# Swapping residues in an antibody against FlbD

The target is the flagellar protein FlbD from an Armatimonadota bacterium: MIKLTLFNDADVIVNADLIEFVERTPDTLVSLTTGKKVMVKESVEDVINKVISYRRLVAKNHRLFGPRGKNYSKTSVRGFGTWT

The starting antibody Fv has heavy (HC) and light (LC) chains, each numbered sequentially: VH: QVQLVQSGAEVKKPGASVKVSCKASGYTFTDSSIHWVRQAPGQGLEWMGYILPETGYTNYHQNFKDRVTMTRDTSISTAYMELSRLRSDDTAVYYCARSLPSLKDSNLLIPWGQGTTVTVSS VL: DIVMSQSPSSLSASVGDRVTITCKSSQSIYGSFDKVDVLAWYQQKPGKSPKLLIYWGSTLESGVPDRFSGSGSGTDFTLTISSLQPEDFATYYCQQSHSRFTFGQGTKLEIK

In silico complex, binder last:
């Protein structure tokens, strides 16, 4: 989960796993796999950095939540929407 | 083949409004942003704002925020710019220009429309 | 807004001359994630709309003659025309789009 800022200054919490595309329109457009589209005040770079930071925190803690000894593959930010 | 064709010249009196159209062809209209830029006689280029046709989202420059309205009709691939409460210093050529919504290309204005001359005179 | 300052405001030159136009931004326009300077150069002839020449500081747009080149980084940028042709007499604008959109005031290139 990451926190983003709408153009009306309202905060929104976005499930980072549902982000499909992040585009520069030149403003930042975040498209979810659900079809929802959100304009945010953060730059594309800020959104990507927040997703990376979130993924690193989840990966660092995944052993604490895997009591069966199962190792998770690191969730890749590279699968973060197709850029074409 | 990508082309933006604008409406014809307008002559207006102070206090009136003008609505300029910009018809896109040769690409999927909802895949790009449309920017509006004006140029007063003998002056430089002044960015007014843009519209994202896919959603109707607009972002206006502060100097125009209270007087400009940008709209689109996706069924005819056309963007519109309306400027209200016209003053003589609004006399200019008004251009539309396309940008692509991509990390690198979103800031490139290509192509430009041919321009629409708006004259505001008493 | 990021202020773009062009120099000179006007310039007289002859066909075959080498011409240099500068553009300075009030702050860096380098996109650190994209690893490019978000700067474009446009040419505008009288009565015509602007035409894109160069983007990302130094990349030529398709169909632009290779006598045009862009250089510089961060805050200081240069458009160079290595050998002026008759069709190059026009007004030139730099534009940043790192944060919103800002144009330089223009440089008018005239026949000497």
């Amino acid at each position: 989960m990451i926190k983003l800022t709408l153009f009306n200054d309202a905060d929104v919490i976005v499930n980072a796993d549902l982000i499909e595309f992040v585009e520069r329109t030149p403003d930042t457009l975040v498209s979810l796999t659900t079809g929802k589209k959100v304009m945010v005040k953060e730059s594309v770079e800020d959104v990507i950095n927040k997703v990376i930071s979130y993924r690193r925190l989840v990966a660092k803690n995944h052993r604490l939540f895997g009591p069966r000894g199962k190792n998770y593959s690191k969730t890749s930010v590279r699968g973060f929407g197709t850029w074409t | 083949q990508v082309q933006l064709v604008q409406s014809g010249a307008e002559v207006k009196k102070p206090g009136a409004s003008v609505k300029v159209s910009c018809k896109a062809s040769g690409y999927t209209f909802t895949d790009s942003s449309i920017h509006w830029v004006r140029q007063a006689p003998g002056q430089g280029l002044e960015w007014m704002g843009y519209i994202l046709p896919e959603t109707g989202y607009t972002n206006y420059h502060q100097n125009f925020k209270d007087r400009v309205t940008m709209t689109r009709d996706t069924s005819i691939s056309t963007a519109y710019m309306e400027l209200s409460r016209l003053r003589s210093d609004d006399t200019a050529v008004y251009y539309c220009a396309r940008s692509l919504p991509s990390l690198k290309d979103s800031n490139l204005l290509i192509p430009w429309g041919q321009g629409t001359t708006v004259t505001v005179s008493s | 807004d990021i202020v773009m300052s062009q120099s000179p405001s006007s310039l007289s030159a002859s066909v075959g001359d080498r011409v240099t136009i500068t553009c300075k931004s009030s702050q860096s326009i380098y996109g650190s994630f994209d690893k490019v300077d978000v700067l474009a150069w446009y040419q505008q002839k009288p009565g015509k709309s602007p035409k894109l020449l160069i983007y990302w500081g130094s990349t030529l747009e398709s169909g632009v003659p290779d006598r045009f080149s862009g250089s510089g980084s961060g805050t200081d940028f240069t458009l160079t025309i290595s050998s002026l042709q008759p069709e190059d007499f026009a007004t030139y604008y730099c534009q940043q789009s790192h944060s919103r959109f800002t144009f330089g005031q223009g440089t008018k290139l005239e026949i000497k």

Every structure and effect described here comes from a prediction, and binding was never measured.

## Step 1: LC D34R/F101I

LC D34 forms a salt bridge with target R24, and LC F101 rests on target P26. What happens when they become arginine and isoleucine?

Result: Predicted affinity is far lower, with no reliable binding pose, so the starting design remains the incumbent. Charge repulsion and the missing ring are both plausible causes, but their effects cannot be separated.

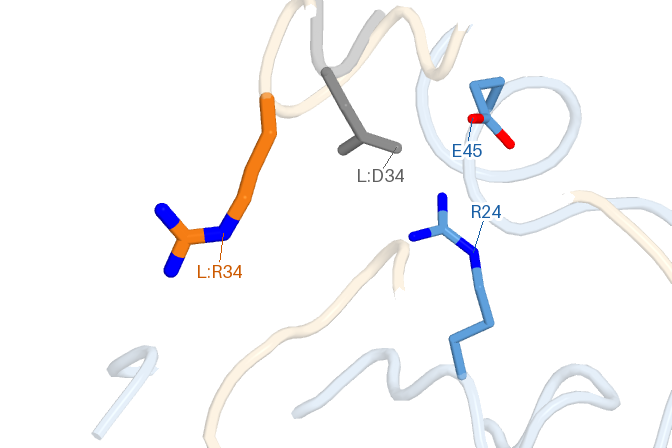
LC D34R overlaid on the earlier pose, with the old side chain gray, the new one orange, and target R24 and E45 blue. The close-ups each come from a single predicted structure, whose polar contacts are dashed; the text follows the consensus of the predictions, so the two can differ.

## Step 2: HC Y57F

HC Y57 lies against target F7, D27 and M39 and hydrogen-bonds to D27. What does removing its hydroxyl do?

Result: The swap is expected to enhance affinity and joins the incumbent. Phenylalanine keeps all three neighbours without the hydrogen bond, suggesting that the ring is what matters here.

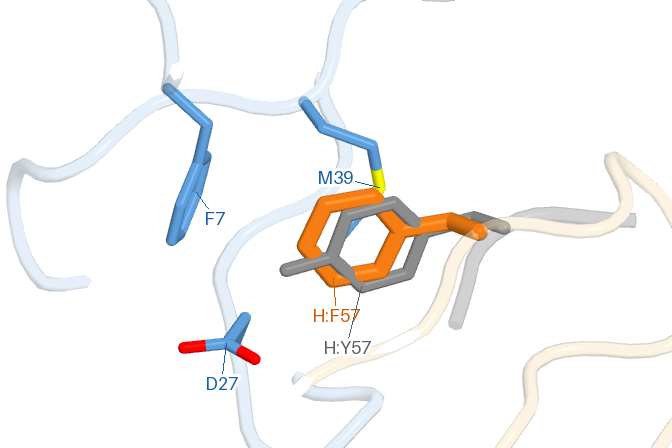
HC Y57F with target F7, D27 and M39.

## Step 3: HC Y50R

HC Y50 covers target T25, P26 and D27, hydrogen-bonding to T25 and to both the side chain and backbone of D27. How does arginine compare?

Result: A large predicted loss rules it out. No dependable pose emerges. Arginine could pair with target D27 in principle, but probably cannot reproduce the fit of tyrosine's ring and hydroxyl.

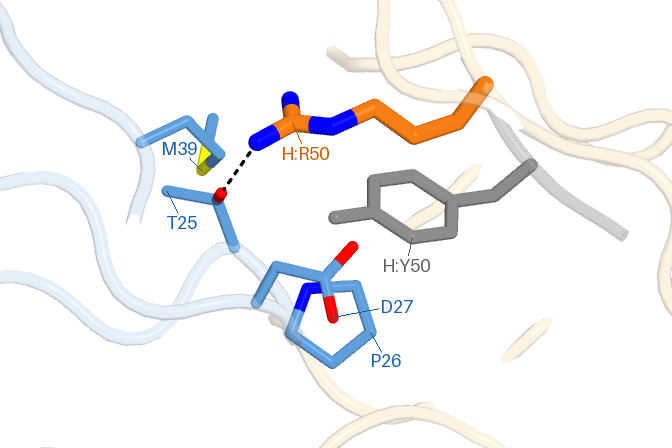
HC Y50R with target T25, P26, D27 and M39.

## Step 4: HC S102Y

HC S102 only grazes target R24. Does a large aromatic side chain make a difference?

Result: Predicted affinity is about the same, and serine stays. Tyrosine's contact with R24 is just as faint, so the extra bulk apparently adds little.

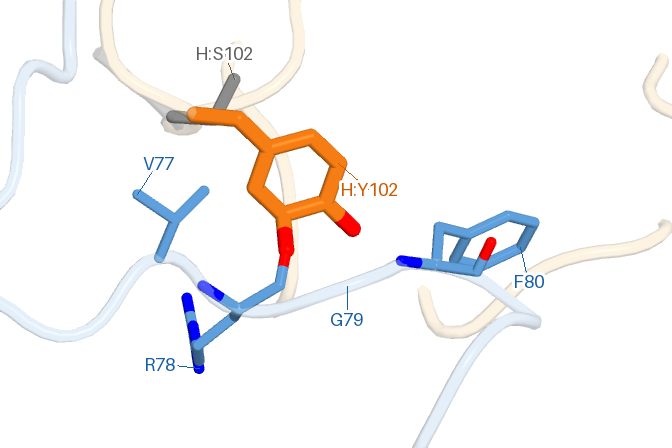
HC S102Y with target V77, R78, G79 and F80, the old binder overlaid on the new pose.

## Step 5: HC T55D

HC T55 brushes the positively charged target K37. What follows from placing an acid here?

Result: The variant is a much poorer predicted binder and is dropped. Its pose is uncertain. Neighbouring HC E54 already pairs with target K37, so a second acid may pay for shedding water without gaining a partner.

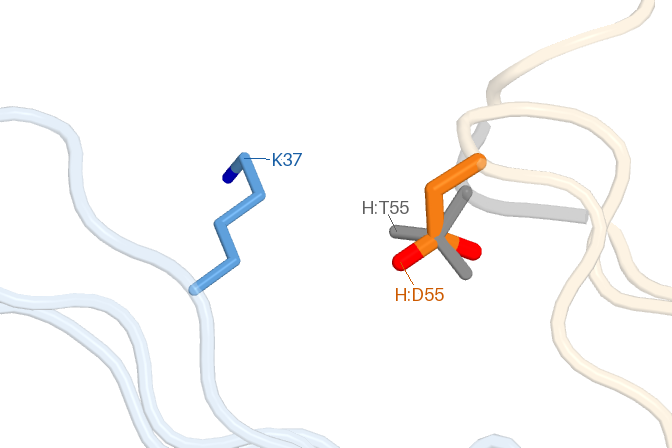
HC T55D overlaid on the earlier pose, with target K37.

## Step 6: HC S33D/L100I

HC S33 hydrogen-bonds to the backbone of target T25, while HC L100 just reaches target R24. How do aspartate and isoleucine fare?

Result: Together they are expected to reduce affinity sharply, and neither is kept. The complex cannot be placed with confidence. Charged aspartate cannot donate a hydrogen bond as serine can, though isoleucine's branching might also disturb its loop.

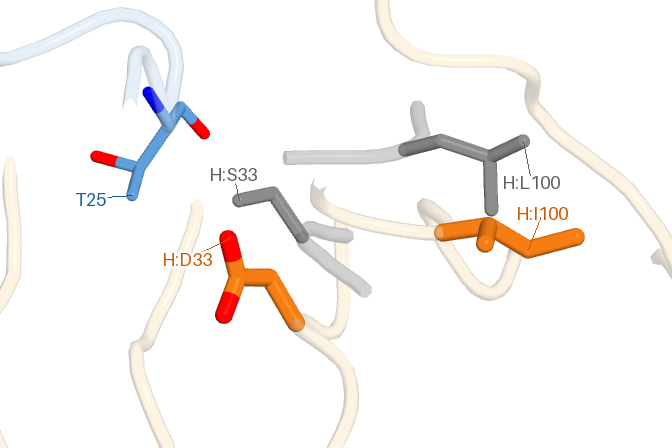
HC S33D/L100I with target T25.

## Step 7: HC D105N / LC D34E

HC D105 has no lasting target contact, and LC D34 pairs with target R24. What if the first acid is neutralized and the second lengthened?

Result: Predicted affinity hardly moves, so the incumbent stands. HC N105 still has no steady partner. LC E34 keeps the salt bridge but lies near target E45, whose like charge may offset any benefit.

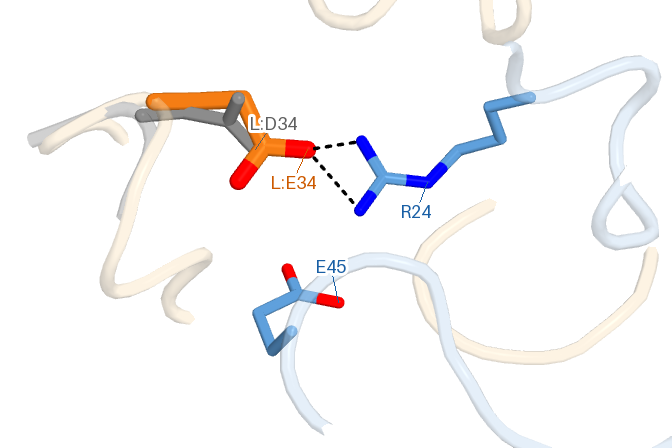
LC D34E with target R24 and E45.

## Step 8: HC H35W

HC H35 sits against target P26. How does tryptophan's larger ring suit this spot?

Result: The predicted loss is large, and histidine stays. Tryptophan still meets P26, but HC Y50 loses its bond to the target D27 backbone, and HC F57 no longer rests on D27. The bulk probably displaces this target segment.

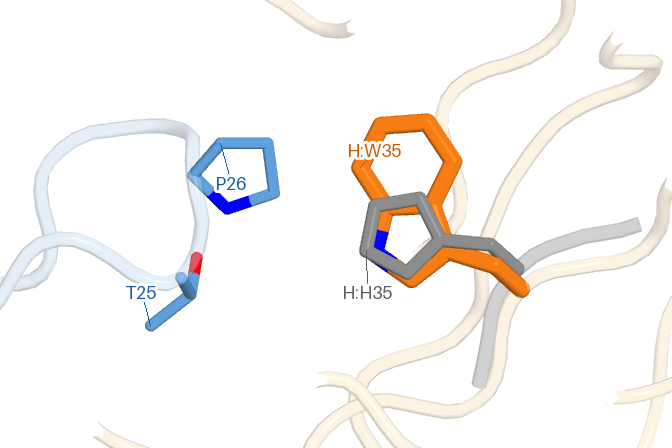
HC H35W with target T25 and P26.

## Step 9: HC Y50E

HC Y50 holds target T25 through D27 by packing and hydrogen bonds. Can glutamate take its place?

Result: Predicted affinity is much lower, and the swap is discarded. No trustworthy pose remains. Losing the ring is a likely cause, as with arginine, perhaps compounded by repulsion from target D27.

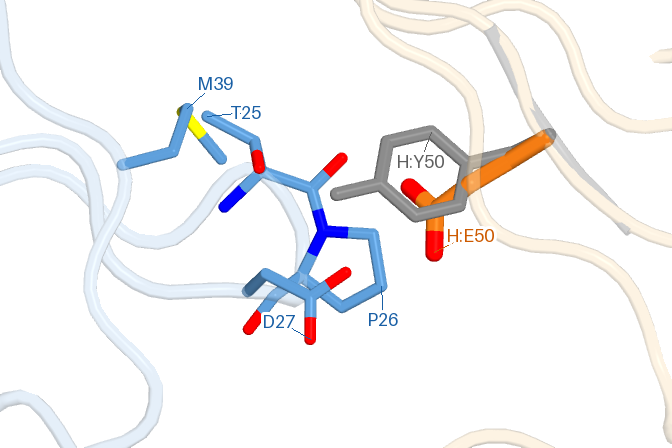
HC Y50E overlaid on the earlier pose, with target T25, P26, D27 and M39.

## Step 10: HC Y50N/S102Y

HC Y50 spans target T25 through D27, and HC S102 skims target R24. What do neutral asparagine at the first site and tyrosine at the second bring?

Result: This is a far poorer predicted binder with an unresolved pose, and it is set aside. HC S102Y alone changed little, which points to Y50N. Positive, negative and neutral replacements all seem to lack the fit that HC Y50 provides.

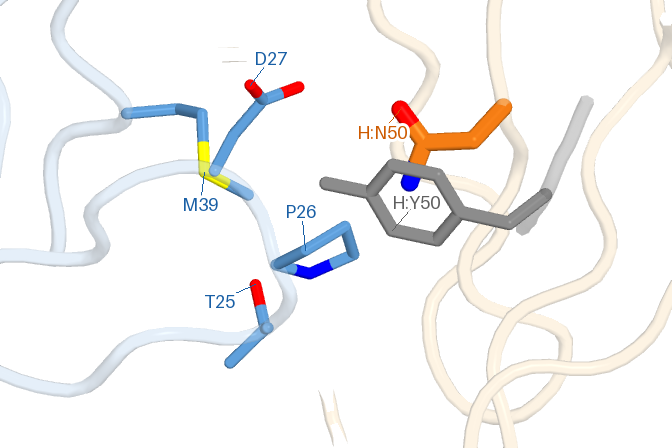
HC Y50N with target T25, P26, D27 and M39.

## Step 11: HC S106Y

HC S106 nestles against target R24. What does tyrosine, whose ring can stack on arginine, do here?

Result: There is no clear predicted gain or loss, and serine is retained. Tyrosine makes only glancing contact with R24, suggesting that close packing here is dispensable.

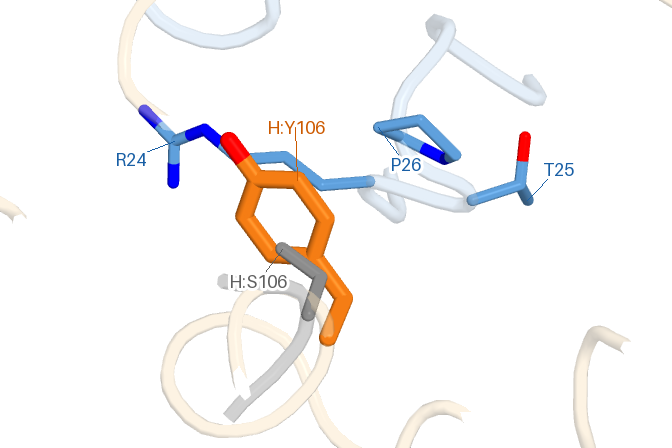
HC S106Y with target R24, T25 and P26.

## Step 12: HC S106T

Threonine adds just a methyl group to the same serine beside target R24. Does this smaller change register?

Result: Affinity is expected to stay much the same, leaving the incumbent in place. Contact with R24 becomes marginal while HC T55 settles against target K37. These shifts may cancel, or both may be minor.

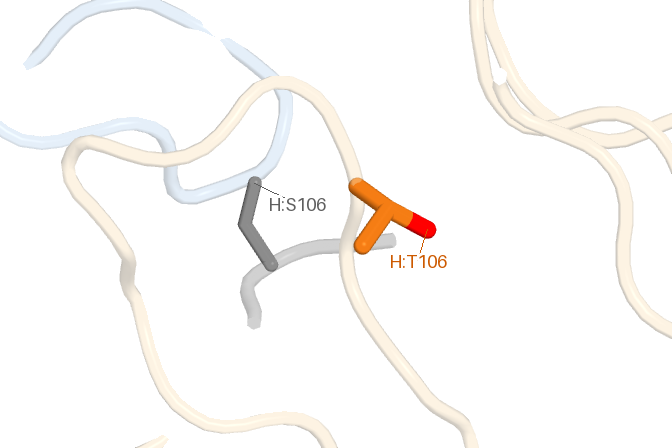
HC S106T, with the old binder overlaid on the new pose.

## Step 13: HC S99Y

HC S99 makes slight contact with target T25. What comes of extending it to tyrosine?

Result: Predicted affinity is lower, so the swap is rejected. Tyrosine presses on target R24, T25 and P26, but the HC Y50 bond to the target D27 backbone and the HC F57 contact with D27 disappear. As with HC H35W, added bulk seems to unsettle existing interactions.

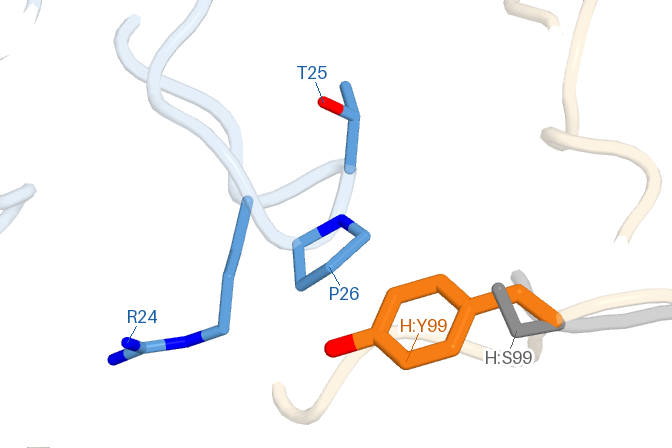
HC S99Y with target R24, T25 and P26.

## Step 14: HC T55I/S102G

HC T55 and HC S102 lightly touch target K37 and R24, respectively. What happens with a nonpolar isoleucine and a flexible glycine?

Result: The pair makes a better predicted binder, which becomes the incumbent. HC I55 leans on target M39, while HC G102 still only grazes R24. Hydrophobic packing or backbone freedom could explain the gain, but neither swap is tested alone.

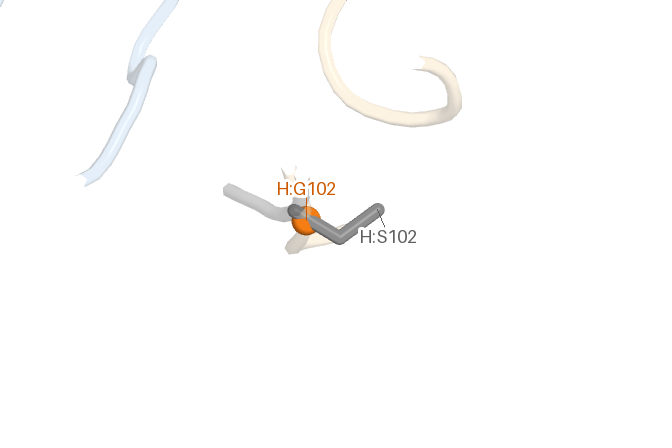
A close-up of HC S102G.

## Step 15: HC F57P

HC F57 contacts target F7, D27 and M39. How does proline, also nonpolar but smaller, perform?

Result: It is expected to reduce affinity greatly, so phenylalanine stays. Proline reaches only M39, and HC I55 loses its own contact there. The aromatic surface is probably missed, and proline may also distort the loop.

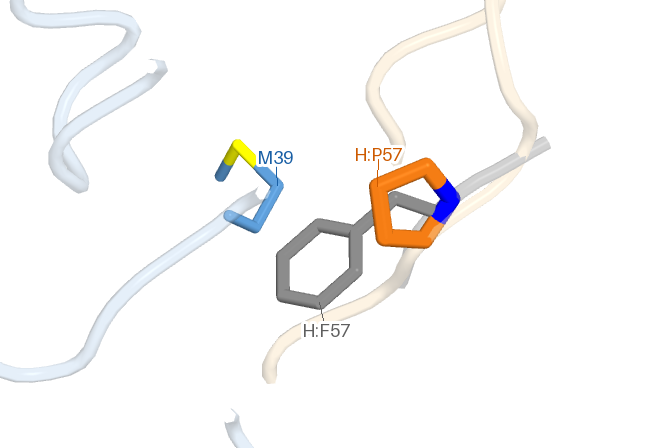
HC F57P with target M39, the old binder overlaid on the new pose.

## Step 16: LC G31L

LC G31 has no consistent contact with the target. What does giving it a leucine side chain change?

Result: Predicted affinity is higher, and the swap is kept. Leucine merely brushes target R24, so its contacts do not explain the gain.

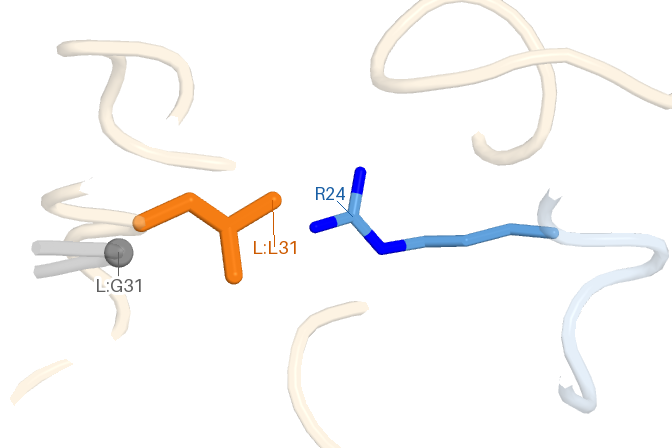
LC G31L with target R24.

## The final design and what FlbD wants

The best design carries HC T55I/Y57F/S102G and LC G31L, and is a far better predicted binder than the start, with a confidently modelled interface: VH: QVQLVQSGAEVKKPGASVKVSCKASGYTFTDSSIHWVRQAPGQGLEWMGYILPEIGFTNYHQNFKDRVTMTRDTSISTAYMELSRLRSDDTAVYYCARSLPGLKDSNLLIPWGQGTTVTVSS VL: DIVMSQSPSSLSASVGDRVTITCKSSQSIYLSFDKVDVLAWYQQKPGKSPKLLIYWGSTLESGVPDRFSGSGSGTDFTLTISSLQPEDFATYYCQQSHSRFTFGQGTKLEIK

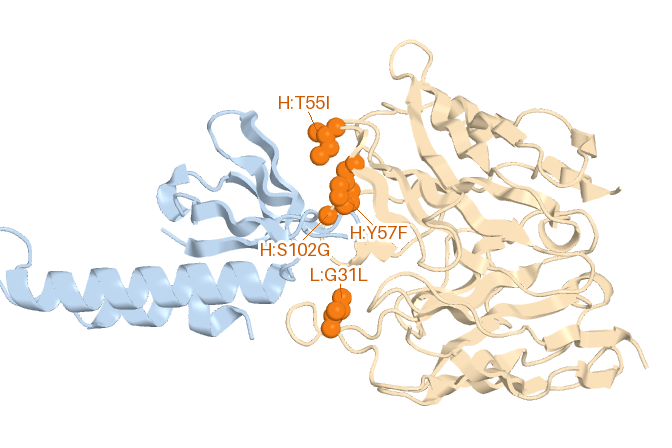
The final complex, with the target pale blue, the binder pale orange and the changed side chains as orange spheres.

The predictions favor a close fit around target R24 through D27. Tyrosine at HC 50 is central, supplying both a ring and hydrogen bonds. Polar HC S33 and N59 bond to the target T25 backbone and D27, respectively. HC L52 and P101 lie against target T25, while the rings of HC H35 and LC F101 meet target P26. In the final model, HC G102 also forms a backbone-to-backbone hydrogen bond with target R24.

Around this core, the favored design pairs acids at LC 34 and HC 54 with target R24 and K37. It also matches nonpolar surfaces: HC F57 on target F7 and M39, HC I55 on target M39, and LC F33 on target I48 and W83. Leucine is preferred to glycine at LC 31, for unclear reasons, and HC 102 and 106 tolerate varied sizes.

The predictions argue against replacing HC Y50, crowding HC 35 or 99, and placing aspartate at HC 55 or proline at HC 57. Arginine at LC 34 and aspartate at HC 33 are also suspect, though each is tested only alongside another swap.